The binder covers a mixed surface on a bacterial BrnT family toxin: strands bearing leucine and phenylalanine side chains, a loop with a proline and a methionine, and a partly charged helix that runs into an acidic tail.

Target sequence: MKLDWDIKKAAANLRKHGVSFQEAGTVFGDPMALTFDDPDHSVGERRLLTFGVTRTSKFLIVCHTEEAGITRIISAREMNKRERRIYEEG

Starting antibody Fv: VH: EVQLVQSGAEVKKPGSSVKVSCKASGGTTSEYIASWVRQAPGQGLEWMGGILIIHGAANYAQKFQGRVTITADESTSTAYMELSSLRSEDTAVYYCARSHINGLGFEIWGQGTLVTVSS VL: NFMLTQPHSVSESPGKTVTISCTRSSGNIENYNIYWYQQRPGSAPTTVIYRNTQRMSGVPDRFSGSIDSSSNSASLTISGLKTEDEADYYCQSSDGTMNMAVFGGGTKLTVL

Backbone model:
Amino acid sequence: MKLDWDIKKAAANLRKHGVSFQEAGTVFGDPMALTFDDPDHSVGERRLLTFGVTRTSKFLIVCHTEEAGITRIISAREMNKRERRIYEEG
Amino acid sequence: EVQLVQSGAEVKKPGSSVKVSCKASGGTTSEYIASWVRQAPGQGLEWMGGILIIHGAANYAQKFQGRVTITADESTSTAYMELSSLRSEDTAVYYCARSHINGLGFEIWGQGTLVTVSS
Amino acid sequence: NFMLTQPHSVSESPGKTVTISCTRSSGNIENYNIYWYQQRPGSAPTTVIYRNTQRMSGVPDRFSGSIDSSSNSASLTISGLKTEDEADYYCQSSDGTMNMAVFGGGTKLTVL
Repeated sequence: MKLDWDIKKAAANLRKHGVSFQEAGTVFGDPMALTFDDPDHSVGERRLLTFGVTRTSKFLIVCHTEEAGITRIISAREMNKRERRIYEEG
Repeated sequence: EVQLVQSGAEVKKPGSSVKVSCKASGGTTSEYIASWVRQAPGQGLEWMGGILIIHGAANYAQKFQGRVTITADESTSTAYMELSSLRSEDTAVYYCARSHINGLGFEIWGQGTLVTVSS
Repeated sequence: NFMLTQPHSVSESPGKTVTISCTRSSGNIENYNIYWYQQRPGSAPTTVIYRNTQRMSGVPDRFSGSIDSSSNSASLTISGLKTEDEADYYCQSSDGTMNMAVFGGGTKLTVL
């Protein structure tokens, strides 16, 4: 698995959400993570939302693209209360 | 008590489309993944895709990519599955099921909708 | 891609114990959740075991689930068999990298 990102976006995400892209990238190692098409893509670029758990047990939503075998992280944040209920209810 | 109630049986001609509804009632009605699973006569269960209702974000099995569209209306607690370009091998019972992100397990199932495709 | 393989059928007498296996073809089964569904003839499936070992509410405690890492398999065990247990049983798991729910082929349980 190959990951990349824009370092300015990573810094902004850390300031805004308290989540590093290094930590967010560990969600892609979660065997129970799920990926959905992001319905809000507006420019023909396919964006994806991956819901999963980081190596440090944070519950994240990671927005990313997939191109030529490379996963590019765009943003990441913790799941909110409603999303956590969807994740853990069961 | 949470229940999933599906629309009634349908008979369709090859080449047409079918849209099956799945309405949730009781309990939590939008905080889950609405998944679709089908079963051809005498066959096993086959996952088609699902939708995370609160985001409207869908996920499809590769076999059905391009022919299936899954949507949801959070205000009516209803999910929909539309399958186009129907063939006789699409004759099956179509189930909706409630699932969650952690492992995509199905906790509650609808009663099923028989779709028969015949010329 | 992975597959879940179940025996096509099993049978056993009332009062006895049966075990239905579910073998994962790739990836360590211990890293994933396994679910078990019961489907009686003409009916929708119902969930009996979630997350490997947990019974759904209302499921009798004679139903149990387990994982065997050495054989990369899950098992559904039904003790004290009753005639109402006669059904098809499916195991299911997912793989985040494939974003798919994968079902086993199903096992027909006959109670004789």

Binder residues carry H: for the heavy chain or L: for the light chain, and unprefixed residues belong to the target. Numbering is sequential along each chain. All structures and outcomes here are computed predictions, and none has been checked by experiment. Each step starts from the best design so far and is compared with it.

## Step 1: L:Asn31

What does changing L:asparagine 31 to leucine do?

It comes out about level in the prediction, so asparagine stays. In CDR-L1, asparagine only grazes Pro31 and Met32, whereas leucine packs against Pro31. That gain may be offset by the loss of hydrogen bonds from L:Gly96 to Pro31 and from L:Arg51 to Glu88.

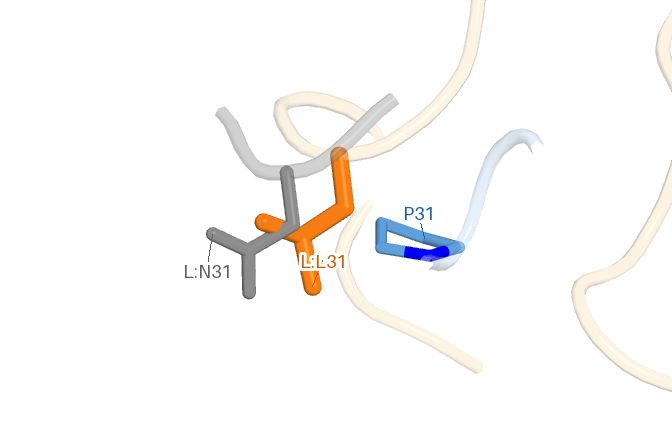
L:asparagine 31 (gray) to leucine (orange), beside the target's Pro31 (blue). The close-ups each come from a single predicted structure, whose polar contacts are dashed; the description keeps to bonds found in a majority of the models.

## Step 2: H:Glu31

How does the design respond to H:glutamate 31 to asparagine?

The prediction puts it far behind. This CDR-H1 glutamate forms salt bridges with Arg82 and Arg85 and lies against Arg82 and Ile86 on the helix. Losing its charge and reach is a plausible cause, but the variant cannot be placed reliably on the target, so its contacts are unknown.

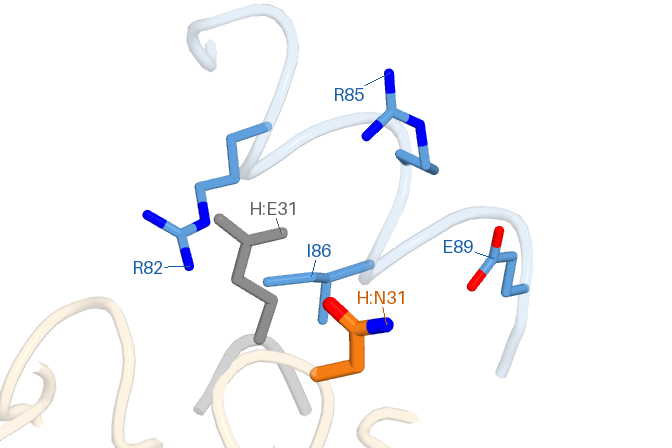
H:glutamate 31 to asparagine, with Arg82, Arg85, Ile86 and Glu89.

## Step 3: L:Ser94

What follows from L:serine 94 to tryptophan?

This substitution comes out ahead in the prediction and is kept. The CDR-L3 serine has no consistent contact, while tryptophan reaches Met32 and Leu34 and hydrogen-bonds to the Ala33 backbone. Covering these nonpolar side chains apparently outweighs the loss of H:His55's packing against Phe51.

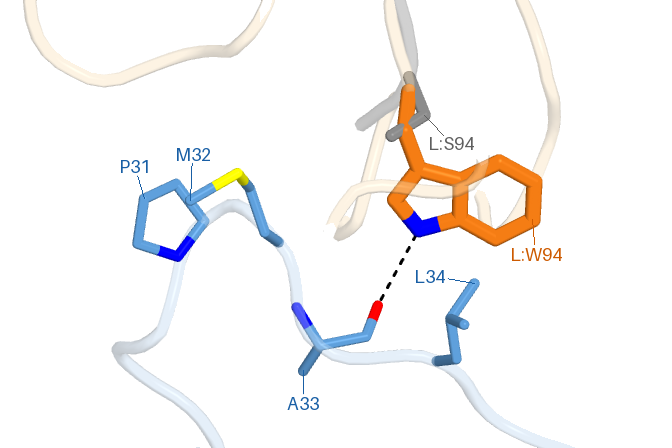
L:serine 94 to tryptophan, with Pro31, Met32, Ala33 and Leu34.

## Step 4: L:Trp94

How does L:tryptophan 94 to isoleucine compare?

The two are roughly tied in the prediction, and tryptophan remains. Isoleucine holds on to Met32 but gives up Leu34 and the Ala33 hydrogen bond. Nonpolar contact with Met32 may therefore be what counts, although new contacts elsewhere with Glu88, Glu89 and Gly90 could be compensating.

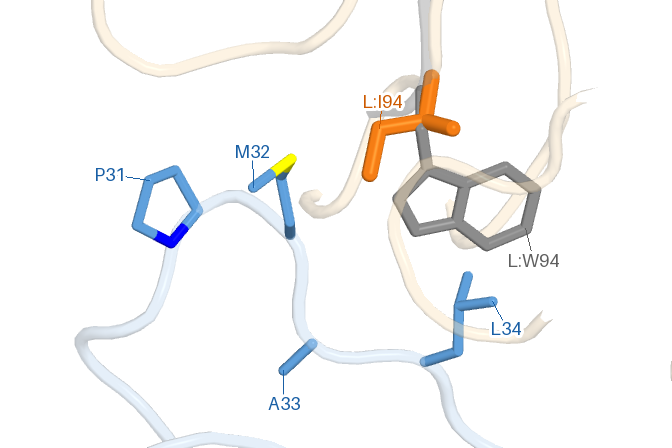
L:tryptophan 94 to isoleucine, with the target from Pro31 to Leu34.

## Step 5: H:Glu31 and H:His55

What happens when H:glutamate 31 to asparagine accompanies H:histidine 55 to tyrosine?

The pair lands far behind in the prediction. It replaces both the partner of Arg82 and Arg85 and the CDR-H2 histidine that hydrogen-bonds to Glu83, and no dependable pose emerges. Since the asparagine did similar damage alone, little can be concluded about tyrosine.

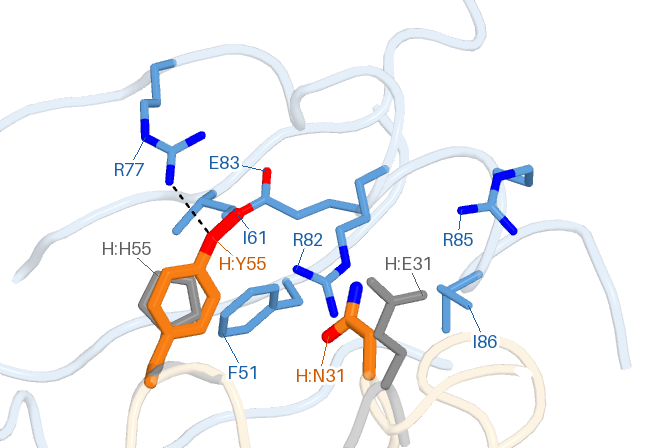
H:histidine 55 to tyrosine and H:glutamate 31 to asparagine, with target residues including Phe51, Arg82, Glu83 and Arg85.

## Step 6: H:Asn59 and H:Gly103

Where do H:asparagine 59 to phenylalanine and H:glycine 103 to isoleucine leave the design?

They leave it far behind in the prediction, with an uncertain binding position. The asparagine hydrogen-bonds to the Thr35 backbone and rests on Phe36, while the glycine just brushes Met32. Phenylalanine cannot supply that bond, and isoleucine may strain CDR-H3, but their effects cannot be separated.

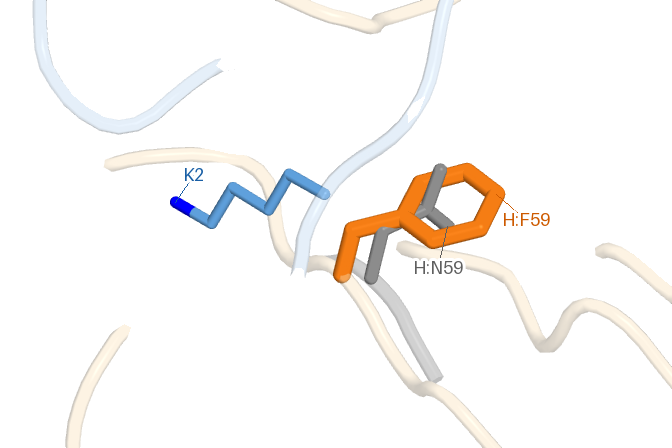
H:asparagine 59 to phenylalanine, with the old binder laid onto the new pose and the target's Lys2 drawn.

## Step 7: H:Ala58

What is the effect of H:alanine 58 to threonine?

Threonine comes out ahead in the prediction and is carried forward. Both residues make the same backbone-to-backbone hydrogen bond from CDR-H2 to Asp37. Elsewhere, L:Asn31 settles against Pro31 and H:Glu74 loses its salt bridge with Arg82. Threonine generally suits an extended backbone, but the contacts do not clearly explain the gain.

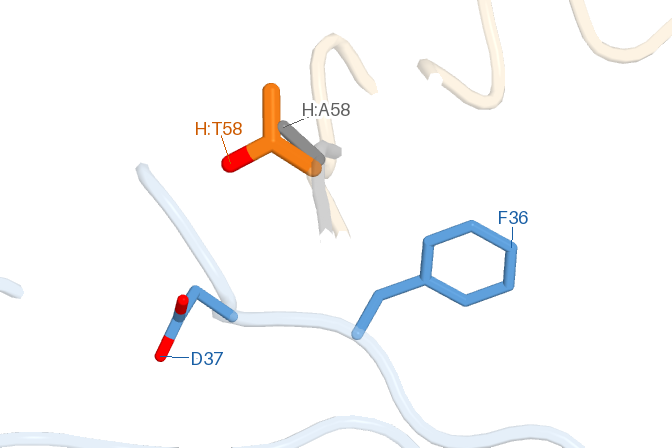
H:alanine 58 to threonine, beside Phe36 and Asp37.

## Step 8: H:Ala57 and H:Glu107

How do H:alanine 57 to leucine and H:glutamate 107 to isoleucine fare together?

They move ahead in the prediction, and both join the best design so far. In CDR-H2, alanine reaches only Phe36, while leucine also covers Leu49 and Phe51. In CDR-H3, glutamate scarcely meets Glu89, while isoleucine packs against it.

H:His100 also gains contact with Glu88 and H:Ile101 a backbone bond with Tyr87, though H:Ile33 leaves Phe36. Fuller burial of the hydrophobic strands and less negative charge near the acidic tail could both help, but neither substitution is tested alone.

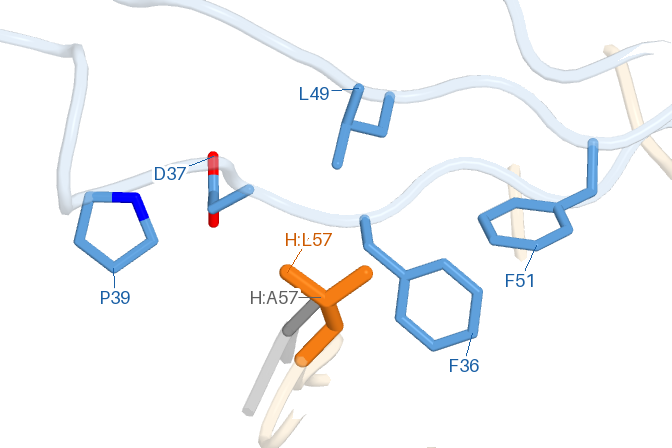
H:alanine 57 to leucine, with target residues including Phe36, Leu49 and Phe51.

## Step 9: H:His100 and L:Gly96

What comes of pairing H:histidine 100 to valine with L:glycine 96 to asparagine?

This design comes out behind in the prediction and is set aside. The CDR-H3 histidine hydrogen-bonds to the backbones of Ile86 and Glu88 and lies against both residues and Glu89. Valine loses those bonds and sits by Glu89 and Gly90. In CDR-L3, asparagine trades glycine's backbone bond with Pro31 for packing there and a bond to the Asp30 backbone. Either exchange could be responsible.

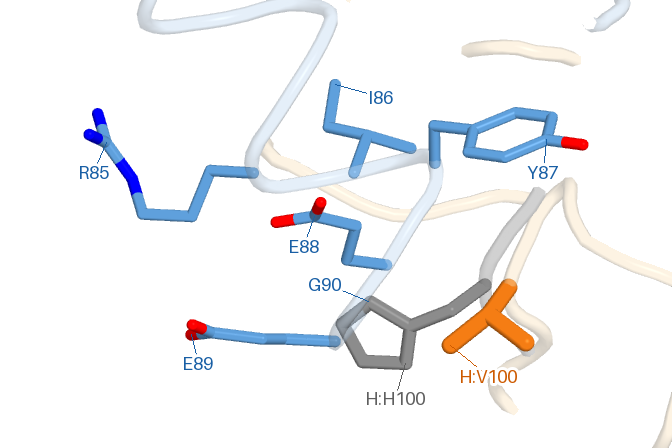
H:histidine 100 to valine, with the target from Arg85 to Gly90.

## Step 10: H:Asn102

What does H:asparagine 102 to aspartate bring?

In the prediction, aspartate falls far behind. It keeps the backbone bond and packing with Tyr87, but loses asparagine's further hydrogen bonds to Tyr87 and Glu88, along with the Glu88 packing. The likely problem is that aspartate lacks the amide's hydrogen-bond donor and puts negative charge beside an acidic tail.

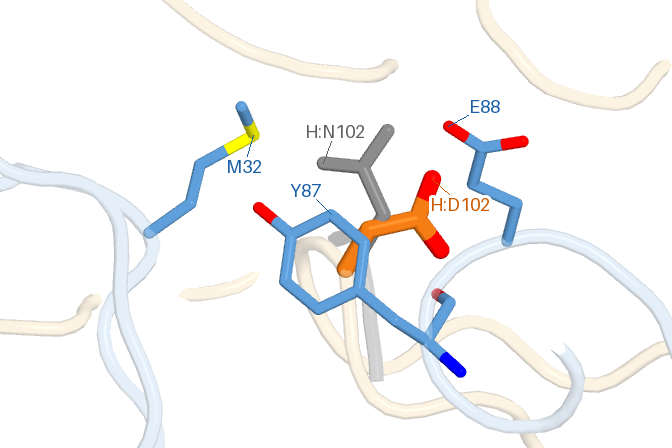
H:asparagine 102 to aspartate, with Met32, Tyr87 and Glu88.

## Step 11: H:Glu31

How does H:glutamate 31 to glutamine turn out?

It comes out far behind the best design so far in the prediction. Glutamine still touches Ile86, but the salt bridges to Arg82 and Arg85 disappear, as does packing with Arg82. Because glutamine matches glutamate's length, this result and the asparagine result together point to the negative charge as the important feature.

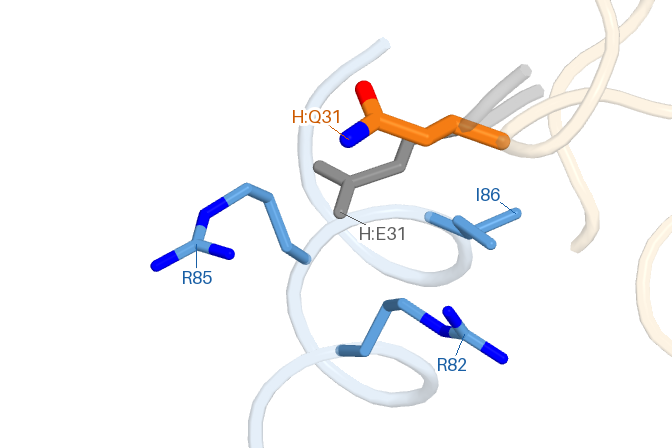
H:glutamate 31 to glutamine, with Arg82, Arg85 and Ile86.

## Step 12: H:Leu57 and L:Tyr35

What results from H:leucine 57 to asparagine plus L:tyrosine 35 to phenylalanine?

The prediction places the combination far behind. Asparagine keeps Phe36 and adds hydrogen bonds to the Asp37 backbone and to Asp38, but gives up Leu49 and Phe51. Phenylalanine lacks the hydroxyl that bonds to Glu89 and hardly contacts it. The new polar contacts seem not to repay these losses, though each substitution's share is unknown.

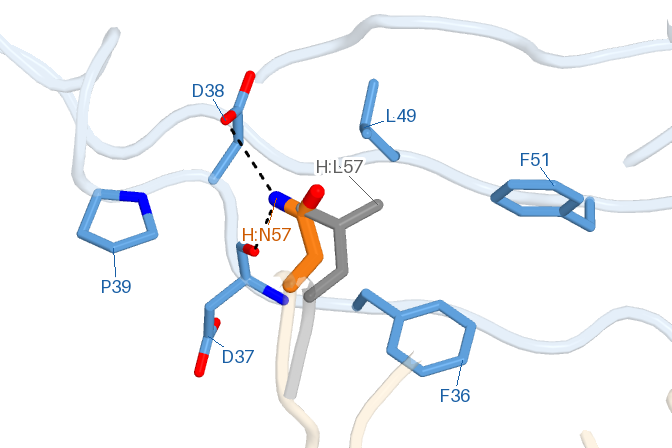
H:leucine 57 to asparagine, with target residues including Phe36, Asp37, Asp38, Leu49 and Phe51.

## Step 13: H:Gly103

What changes with H:glycine 103 to tyrosine?

The design drops far behind in the prediction. Glycine only skims Met32, and the much larger tyrosine only skims Glu88. Meanwhile, H:Ile101 loses its backbone bonds with Ile86 and Tyr87, and H:Leu52 parts from Ile86. Bulk here probably disturbs how CDR-H3 sits, which would also fit the isoleucine in step 6.

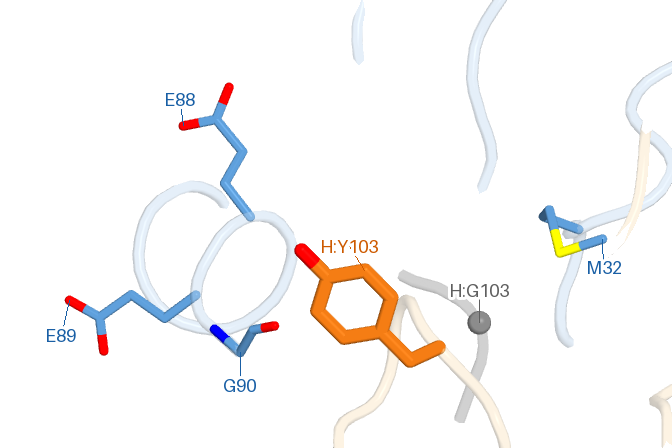
H:glycine 103 to tyrosine, with Met32, Glu88, Glu89 and Gly90.

## Step 14: H:Tyr32

Where does H:tyrosine 32 to histidine land?

Histidine ends up far behind in the prediction. Direct contact is marginal in both designs, with tyrosine near Ile86 and histidine near Gly90. However, H:His100 loses its bond to Ile86 and its packing with Glu88, and H:Ile101 lifts off Phe51. This suggests that the CDR-H1 tyrosine supports CDR-H3.

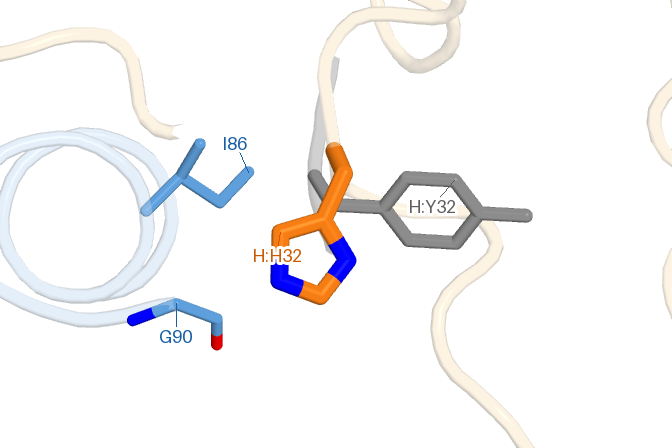
H:tyrosine 32 to histidine, with Ile86 and Gly90.

## Step 15: H:Ile101 and H:Leu104

What do H:isoleucine 101 to arginine and H:leucine 104 to isoleucine do in combination?

Together they come out far behind in the prediction. H:Ile101 nestles among Leu34, Phe51, Ile86 and Tyr87, whereas arginine retains only Tyr87 packing and the backbone bond with Ile86. Either residue at H:104 contacts Leu34. Placing a charge in a hydrophobic cluster is thus the likelier cause, although it is not isolated.

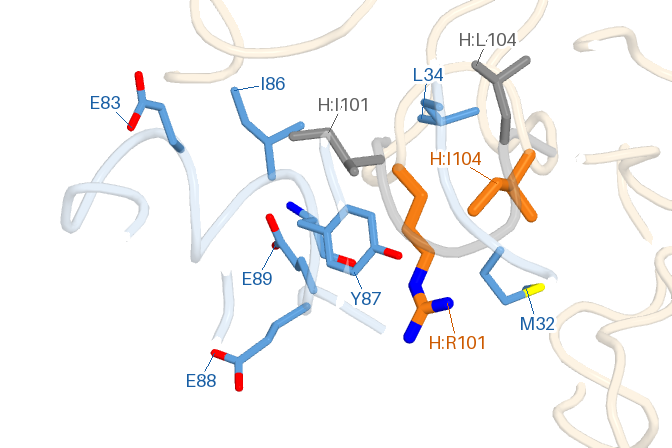
H:isoleucine 101 to arginine and H:leucine 104 to isoleucine, with target residues including Leu34, Ile86 and Tyr87.

## Step 16: H:His100

How does H:histidine 100 to threonine fare?

The prediction is about even, so histidine stays. Threonine gives up the bonds to Ile86 and Glu88 and rests against Glu89 and Gly90, while H:Arg98 picks up Gly90 and L:Arg51 bonds to the Glu88 backbone. Histidine's bonds therefore appear replaceable. Valine packed similarly in step 9, so that setback may reflect its missing hydroxyl or the accompanying light-chain substitution.

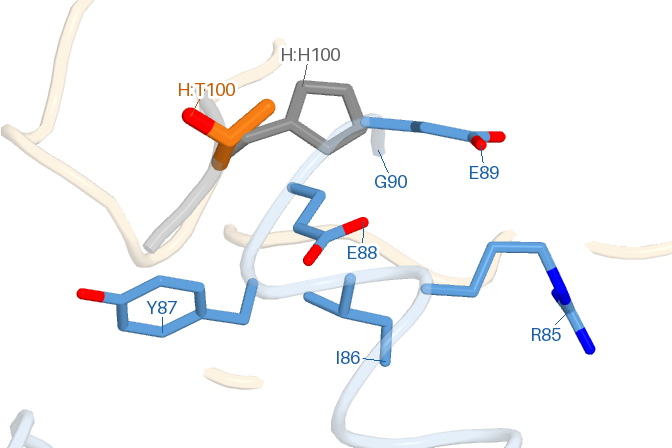
H:histidine 100 to threonine, with the target from Arg85 to Gly90.

## The resulting design

The best design overall combines L:serine 94 to tryptophan, H:alanine 58 to threonine, H:alanine 57 to leucine and H:glutamate 107 to isoleucine. It comes out far ahead of the start in the prediction, with a confidently modelled interface.

Final sequence: VH: EVQLVQSGAEVKKPGSSVKVSCKASGGTTSEYIASWVRQAPGQGLEWMGGILIIHGLTNYAQKFQGRVTITADESTSTAYMELSSLRSEDTAVYYCARSHINGLGFIIWGQGTLVTVSS VL: NFMLTQPHSVSESPGKTVTISCTRSSGNIENYNIYWYQQRPGSAPTTVIYRNTQRMSGVPDRFSGSIDSSSNSASLTISGLKTEDEADYYCQSWDGTMNMAVFGGGTKLTVL

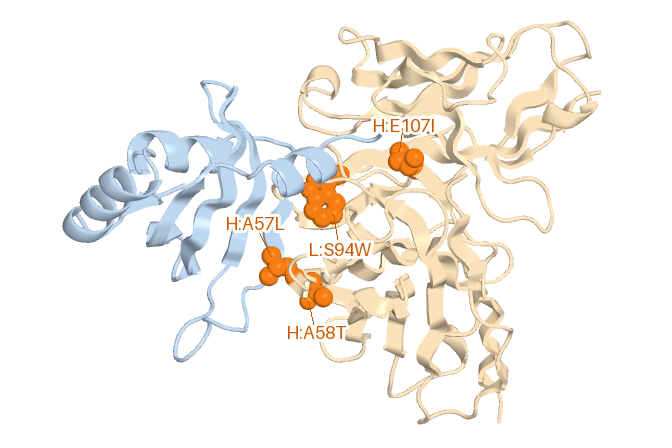
The whole final complex, with the target pale blue, the binder pale orange and the side chains that differ from the start as orange spheres.

## What does this target want from a binder?

The predictions favor nonpolar cover over the strands and adjoining loop. H:Leu52 and H:Leu57 lie on Phe36 and Phe51, H:Ile101 bridges strands and helix, and a hydrophobic residue at L:94, tryptophan or isoleucine, meets Met32. Threonine is preferred to alanine at H:58, where the backbone pairs with Asp37.

Around that center, they favor matching the local charge: glutamate at H:31 for Arg82 and Arg85, and a neutral hydrogen-bond donor at H:102 for Tyr87 and Glu88. Isoleucine at H:107 fits this pattern, though its benefit is seen only together with H:Leu57.

They tolerate leucine at L:31 and threonine at H:100. They disfavor neutralizing H:31, making H:102 acidic and, on evidence from paired substitutions, putting polar or charged side chains at H:57 or H:101. They also favor keeping H:Gly103 and H:Tyr32, which contact the target very little but appear to help hold CDR-H3 in place.